Researcher: How does a small binder grip a helical surface where greasy tryptophan and leucine side chains lie among charged ones? The target is a resolvase/invertase-type recombinase catalytic domain-containing protein from Actinomycetes, and the design is a 65-residue minibinder.

Target sequence: MMSGMTEGDQVAVLGVRVRLGAGATADDVRALKTWLERDEPLEELISGRNLRIEERTRADGPRGRLGPDLELVLQLLGDVATVVALTEYTTRAVKTWKNNRRRLQGDEPDTEIRQLGPDGE

Starting binder: SEKLIRVFDIATKETGNLDFVFIDALDAYRKLFPEDKGLSTEQISEILLDAYDELVEIKKKEENN

This is the structural model for those sequences.
């Protein structure tokens, strides 16, 4: 009965992945993480123990990779938010961060945002 | 705008790169302007960016004197 009754999703991480592209540094990953933790929809999910944001080493290996070795993984910890909603929150927050970066420093790192887990969420 | 200049004055006392100064300014804004708690992070960011542009202009005038 365990497979049919699992609440916590025994599958791979359900959430969103954010990567920075060429020209970005590990400090940029850390800055973006802190920024996302301050964004109101994301901050509320984190405060409620419904979201965790972690830096993780990228799994795609060193060959052909552009940008820093670290990525951000926004992991849903329950069913309060959907991965689609999280993707929208994350995309909007990253857009604001990139706009701030451009206006303050004249430089805007490329970003890649991808849903993790089942398609169609 | 005097409160907004104080927000950046508080934030610039934190060492670090400019991204973290701005994050500290966001935190300071929310503490100093609780009446604006309904504003989104994007809205507060635009307010802070406009204030930053103003601060840069003030400093330019001080350097020319």
């Amino acid at each position: 009965m365990m497979s049919g009754m699992t609440e916590g999703d025994q599958v791979a991480v359900l959430g969103v992945r954010v990567r920075l592209g060429a020209g970005a540094t590990a400090d940029d990953v850390r800055a973006l993480k802190t920024w996302l933790e301050r964004d109101e929809p994301l901050e509320e999910l984190i405060s409620g123990r419904n979201l965790r944001i972690e830096e993780r080493t990228r799994a795609d290996g060193p060959r052909g990779r552009l940008g820093p070795d670290l990525e951000l993984v926004l992991q849903l910890l329950g069913d309060v938010a959907t991965v689609v909603a999280l993707t929208e929150y994350t995309t909007r927050a990253v857009k604001t961060w990139k706009n701030n970066r451009r206006r303050l420093q004249g430089d805007e790192p490329d970003t890649e945002i991808r849903q993790l887990g089942p398609d169609g969420e | 705008s005097e409160k907004l200049i104080r927000v950046f004055d508080i934030a610039t006392k934190e060492t670090g790169n400019l991204d973290f100064v701005f994050i500290d300014a966001l935190d300071a804004y929310r503490k100093l302007f609780p009446e604006d708690k309904g504003l989104s992070t994007e809205q507060i960011s635009e307010i802070l960016l406009d204030a930053y542009d103003e601060l840069v202009e003030i400093k330019k005038k001080e350097e020319n004197n």

Modeller: Every structure and effect described here is computed, not measured. The binder starts with helices 2 and 3 against the target, covering target Trp35 and Leu104 and pairing acidic side chains with target Arg38, Arg101 and Arg103. Each round is compared with the baseline, the best design so far.

Researcher: Can you tell me whether L49E damages the interface?

Modeller: Yes, predicted binding suffers. Binder Leu49, on helix 3, rests against target Asn100, Arg103 and Leu104. The variant has no reliable pose, but burying a carboxylate there probably costs more than the nearby arginine can repay. Leucine stays.

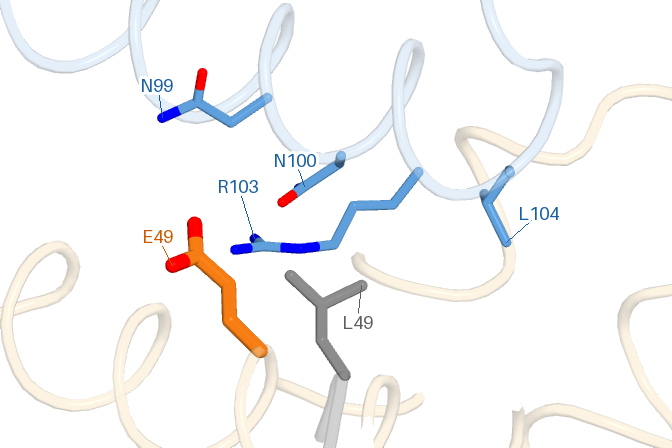
L49E, with the old side chain in gray, the new one in orange, and target Asn99, Asn100, Arg103 and Leu104 in blue. In every panel, a dashed line is a polar contact in that particular model; the text follows the consensus of the predictions, so the two can differ.

Researcher: Would you keep or drop a variant with L18S and E42T?

Modeller: Drop it; modelled binding weakens. Binder Leu18 on helix 2 meets target Leu104 and Gln105, while binder Glu42 on helix 3 meets target Thr96. The new contacts are uncertain. Serine would offer less nonpolar cover than leucine, but either substitution could be responsible.

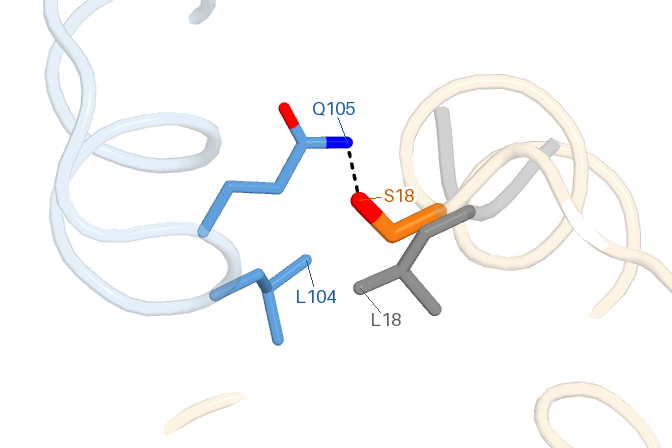
L18S beside target Leu104 and Gln105.

Researcher: Does F22Q impair binding?

Modeller: Yes, binding is predicted to be impaired, so the baseline stands. Binder Phe22, on helix 2, lies against target Trp35, Asn100 and Leu104. Glutamine cannot be placed with confidence, though I infer that its polar amide suits this largely greasy patch poorly.

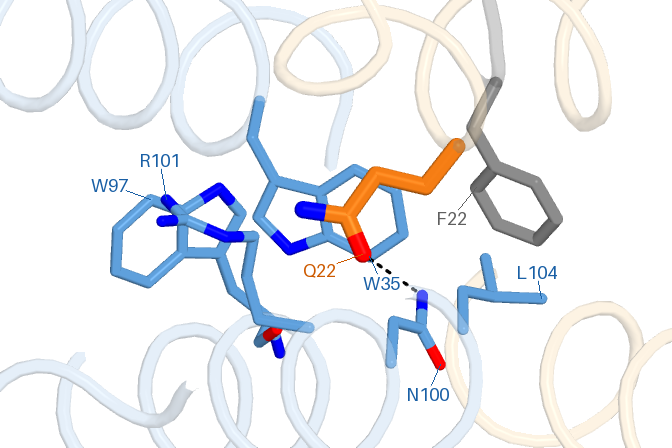
F22Q among target Trp35, Trp97, Asn100, Arg101 and Leu104.

Researcher: Tell me if T15N compromises binding.

Modeller: No, computed binding is about the same. Binder Thr15 sits in a loop with no lasting target contact, which may explain why another small polar residue makes little difference. The variant's pose is uncertain, and threonine is retained.

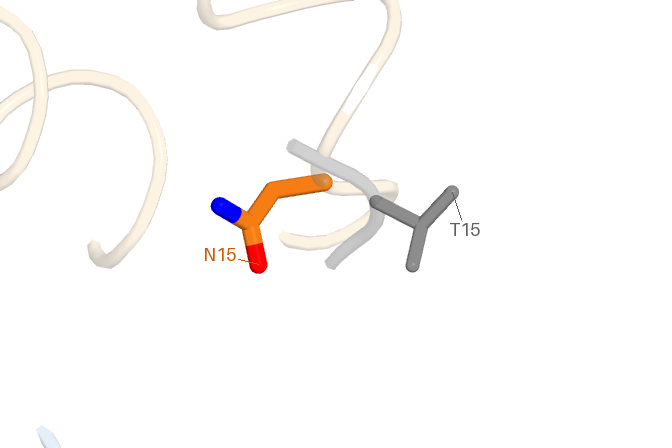
T15N, with no target residue close enough to draw.

Researcher: How does F20Y stack up against the baseline?

Modeller: Roughly level in predicted binding. Binder Phe20, on helix 2, leans on target Arg30, Ala31 and Thr34. Tyrosine preserves the aromatic ring and might do likewise, but its placement is unresolved. The substitution is not carried forward.

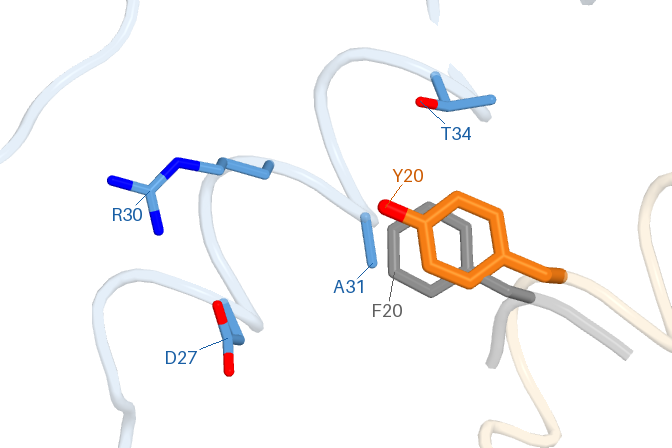
F20Y near target Asp27, Arg30, Ala31 and Thr34.

Researcher: Would T41L damage the interface?

Modeller: No, it is expected to benefit binding and becomes the baseline. On helix 3, binder Thr41 touches target Trp35; leucine keeps that contact and also reaches target Asp39. Elsewhere, binder Leu26 now meets target Arg38, binder Arg30 hydrogen-bonds to that residue's backbone, and binder Ser45 hydrogen-bonds to target Asn100. A somewhat longer aliphatic side chain seems to help both helices settle.

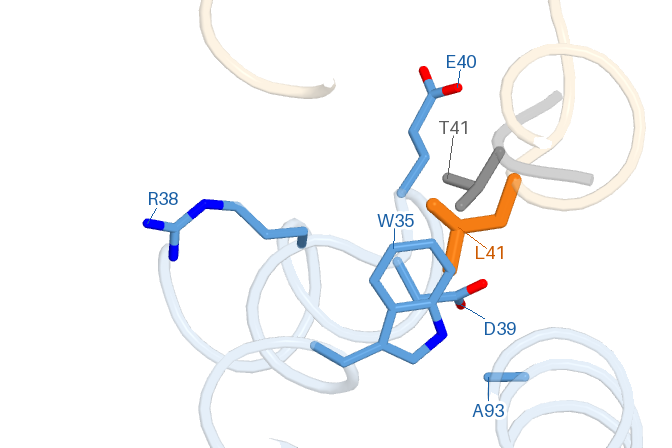
T41L with target Trp35, Arg38, Asp39, Glu40 and Ala93.

Researcher: Would you keep R30Y or drop it?

Modeller: Drop it; predicted binding suffers badly. Binder Arg30, on helix 2, donates a hydrogen bond to the backbone of target Arg38 and forms a salt bridge with target Glu43. No dependable pose emerges for tyrosine, which lacks the positive charge and probably cannot reproduce the hydrogen-bond geometry.

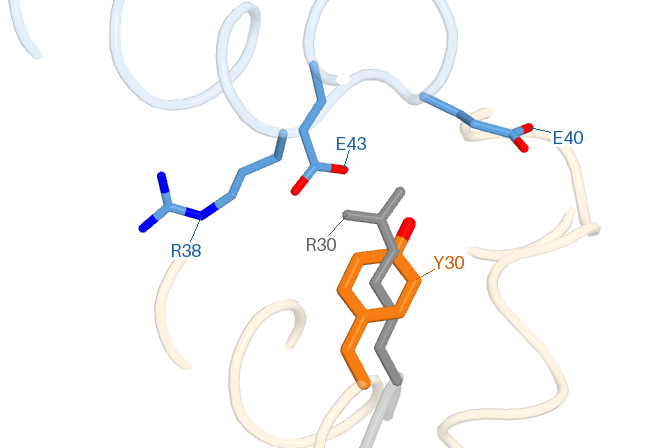
R30Y beside target Arg38, Glu40 and Glu43.

Researcher: Do E42K and L55Y together impair binding?

Modeller: No, they improve modelled binding, and both join the baseline. On binder helix 3, position 42 only grazes target Thr96 as either glutamate or lysine, and position 55 has no persistent target contact before or after. Binder Asp27 even loses its packing against target Arg38. The contacts do not explain the gain, and neither substitution can take sole credit.

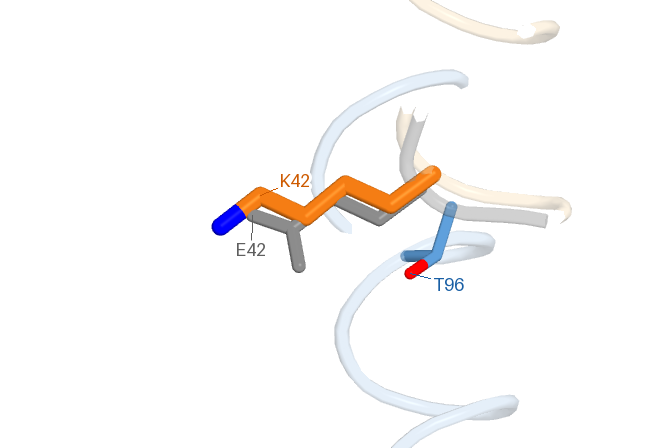
E42K next to target Thr96.

Researcher: Tell me if N17E with L41F compromises binding.

Modeller: Yes, severely in the prediction, so both are discarded. Binder Asn17, in a loop, brushes target Asp27, and binder Leu41 fits against target Trp35 and Asp39. Glutamate might be repelled by target Asp27, and phenylalanine might be too bulky for leucine's space. With two changes and no trustworthy pose, both ideas remain open.

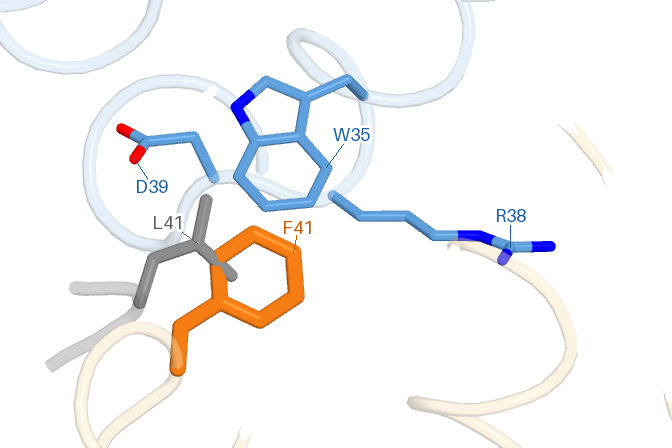
L41F with target Trp35, Arg38 and Asp39.

Researcher: How does R30M compare with the baseline?

Modeller: Far behind it in computed binding. Methionine is long and flexible, but its side chain cannot donate the hydrogen bond that binder Arg30 gives to the backbone of target Arg38. Its own contacts are unresolved. Together with the tyrosine result, this suggests that arginine's charged, hydrogen-bonding tip matters, and arginine stays.

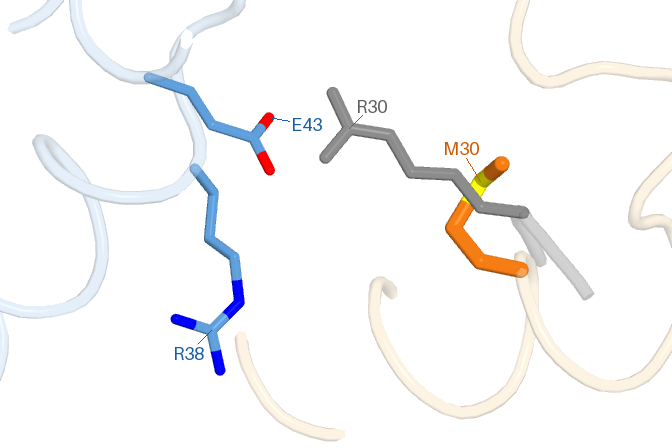
R30M laid onto the earlier design's pose, near target Arg38 and Glu43.

Researcher: Can you tell me whether F22M damages the interface?

Modeller: No, it is predicted to benefit binding and is carried forward. Binder Phe22 contacts target Trp35, Asn100 and Leu104, whereas methionine keeps only Leu104. However, binder Phe20 regains target Thr34, and binder Asp27 again lies against target Arg38. A flexible side chain may let helix 2 seat better, provided it is nonpolar, which glutamine is not.

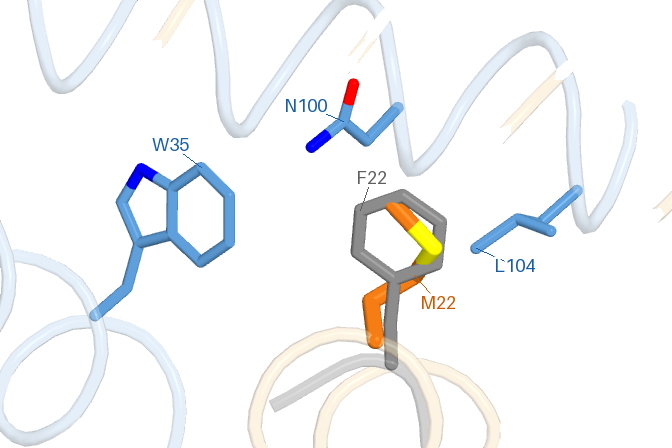
F22M among target Trp35, Asn100 and Leu104.

Researcher: Is L41R one to keep or drop?

Modeller: Drop it; modelled binding falls sharply. Arginine retains leucine's contacts with target Trp35 and Asp39, adds target Arg38, and hydrogen-bonds to the Trp35 backbone. Binder Met22 also gains target Asn100, and binder Arg30 pairs with target Glu40. Yet target Arg38 loses its packing with binder Leu26 and Asp27, and its backbone hydrogen bond from binder Arg30. The new contacts apparently cannot make up for loosening helix 2's hold there.

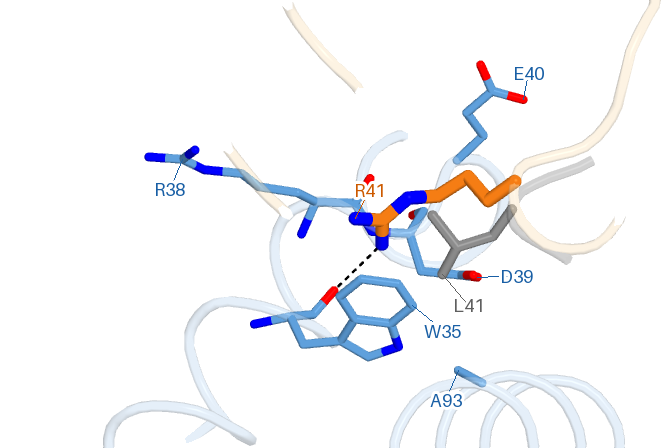
L41R with target Trp35, Arg38, Asp39, Glu40 and Ala93.

Researcher: Does combining K42E and L49N impair binding?

Modeller: Yes, predicted binding is greatly impaired, and neither is kept. Binder position 42 remains marginal, skimming target Arg92 as well as Thr96. Binder Asn49 hydrogen-bonds to target Asn100 and still meets Arg103, but gives up leucine's contact with Leu104. Binder Met22 gains target Asn100, while binder Phe20 loses target Thr34, binder Asp27 its packing against target Arg38, and binder Glu46 its hydrogen bond to target Asn99. Given L49E, I suspect the polarity at position 49, though this round does not isolate it.

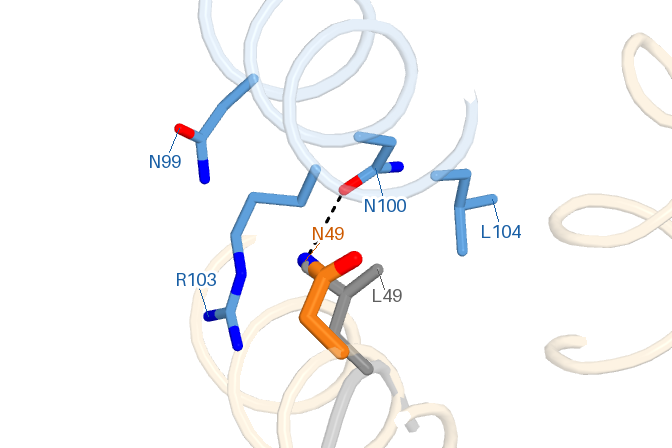
L49N beside target Asn99, Asn100, Arg103 and Leu104.

Researcher: Tell me if K3P with G16P compromises binding.

Modeller: It doesn't; the pair strengthens computed binding and enters the baseline. Binder position 3 is in helix 1 and position 16 in a loop, and neither holds a target contact before or after. Proline restricts the backbone and could help preorganize the binder, but the contacts offer no explanation, and the two effects cannot be separated.

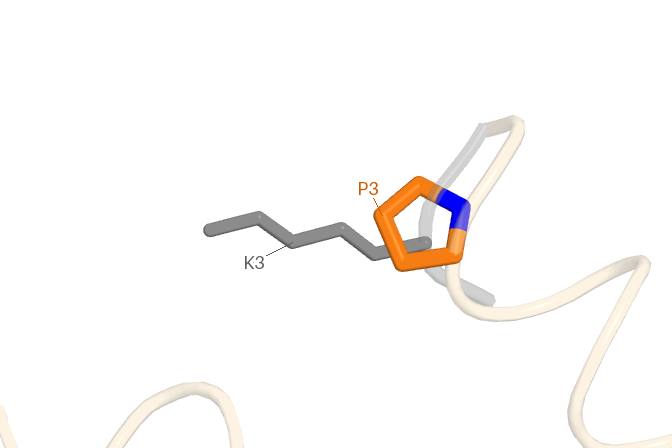
K3P, with no target residue close enough to draw.

Researcher: How does F20Y with L41Y stack up against the baseline?

Modeller: Far behind it in predicted binding, so neither is adopted. Binder Phe20 rests on target Arg30 and Ala31, and binder Leu41 on target Trp35 and Asp39; neither tyrosine can be placed reliably. Since F20Y alone is about neutral on an earlier baseline, suspicion falls on position 41, where the phenylalanine and arginine variants also suggest a size limit.

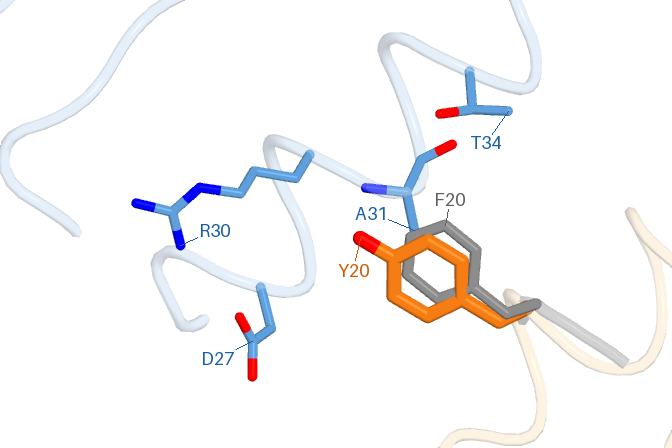
F20Y near target Asp27, Arg30, Ala31 and Thr34.

Researcher: Would E46W with Y52I damage the interface?

Modeller: Yes, binding is expected to suffer greatly, and the baseline stands. On helix 3, binder Glu46 now only brushes target Arg103, while binder Tyr52 covers target Leu104. Tryptophan may crowd a polar edge, or isoleucine may fall short of tyrosine's reach. The pose is too uncertain to tell.

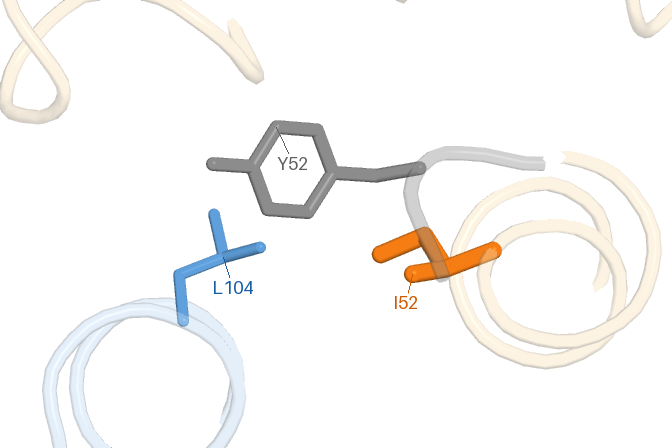
Y52I next to target Leu104.

Researcher: Which design comes out best overall?

Modeller: The one carrying K3P, G16P, F22M, T41L, E42K and L55Y. Its predicted binding is far better than the starting design's, and its interface is modelled with confidence.

Final binder: SEPLIRVFDIATKETPNLDFVMIDALDAYRKLFPEDKGLSLKQISEILLDAYDEYVEIKKKEENN

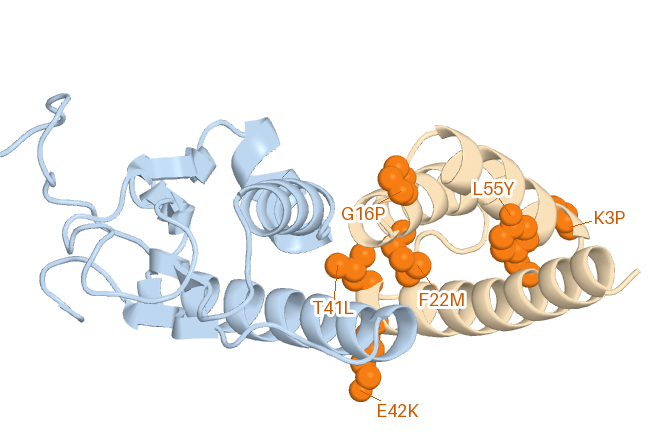
The whole final complex, with the target pale blue, the binder pale orange, and side chains that differ from the start as orange spheres.

Researcher: What does this target want from a binder?

Modeller: The predictions favor nonpolar cover around target Leu104, supplied by binder Leu18, Met22, Leu49 and Tyr52. Methionine does best of the residues tried at position 22, and leucine at 49. Binder Phe20 and Ile23 extend the packing around target Ala31, while binder position 41 favors a medium-sized aliphatic side chain, leucine, against target Trp35 and Asp39.

They also favor a firm hold on target Arg38, through packing from binder Leu26, a salt bridge from binder Asp27, and a hydrogen bond to its backbone from binder Arg30. Other polar contacts, not tested by substitution, link binder Asp19 to target Arg101, binder Asp50 and Asp53 to target Arg103, and binder Ser45 to target Asn100.

On the binder, the predictions argue against polar residues at 22 and 49, aromatic or long charged ones at 41, and replacing Arg30. Shrinking positions 18 or 52 also looks risky, although that evidence, like the case against aromatics at 41, comes from paired substitutions.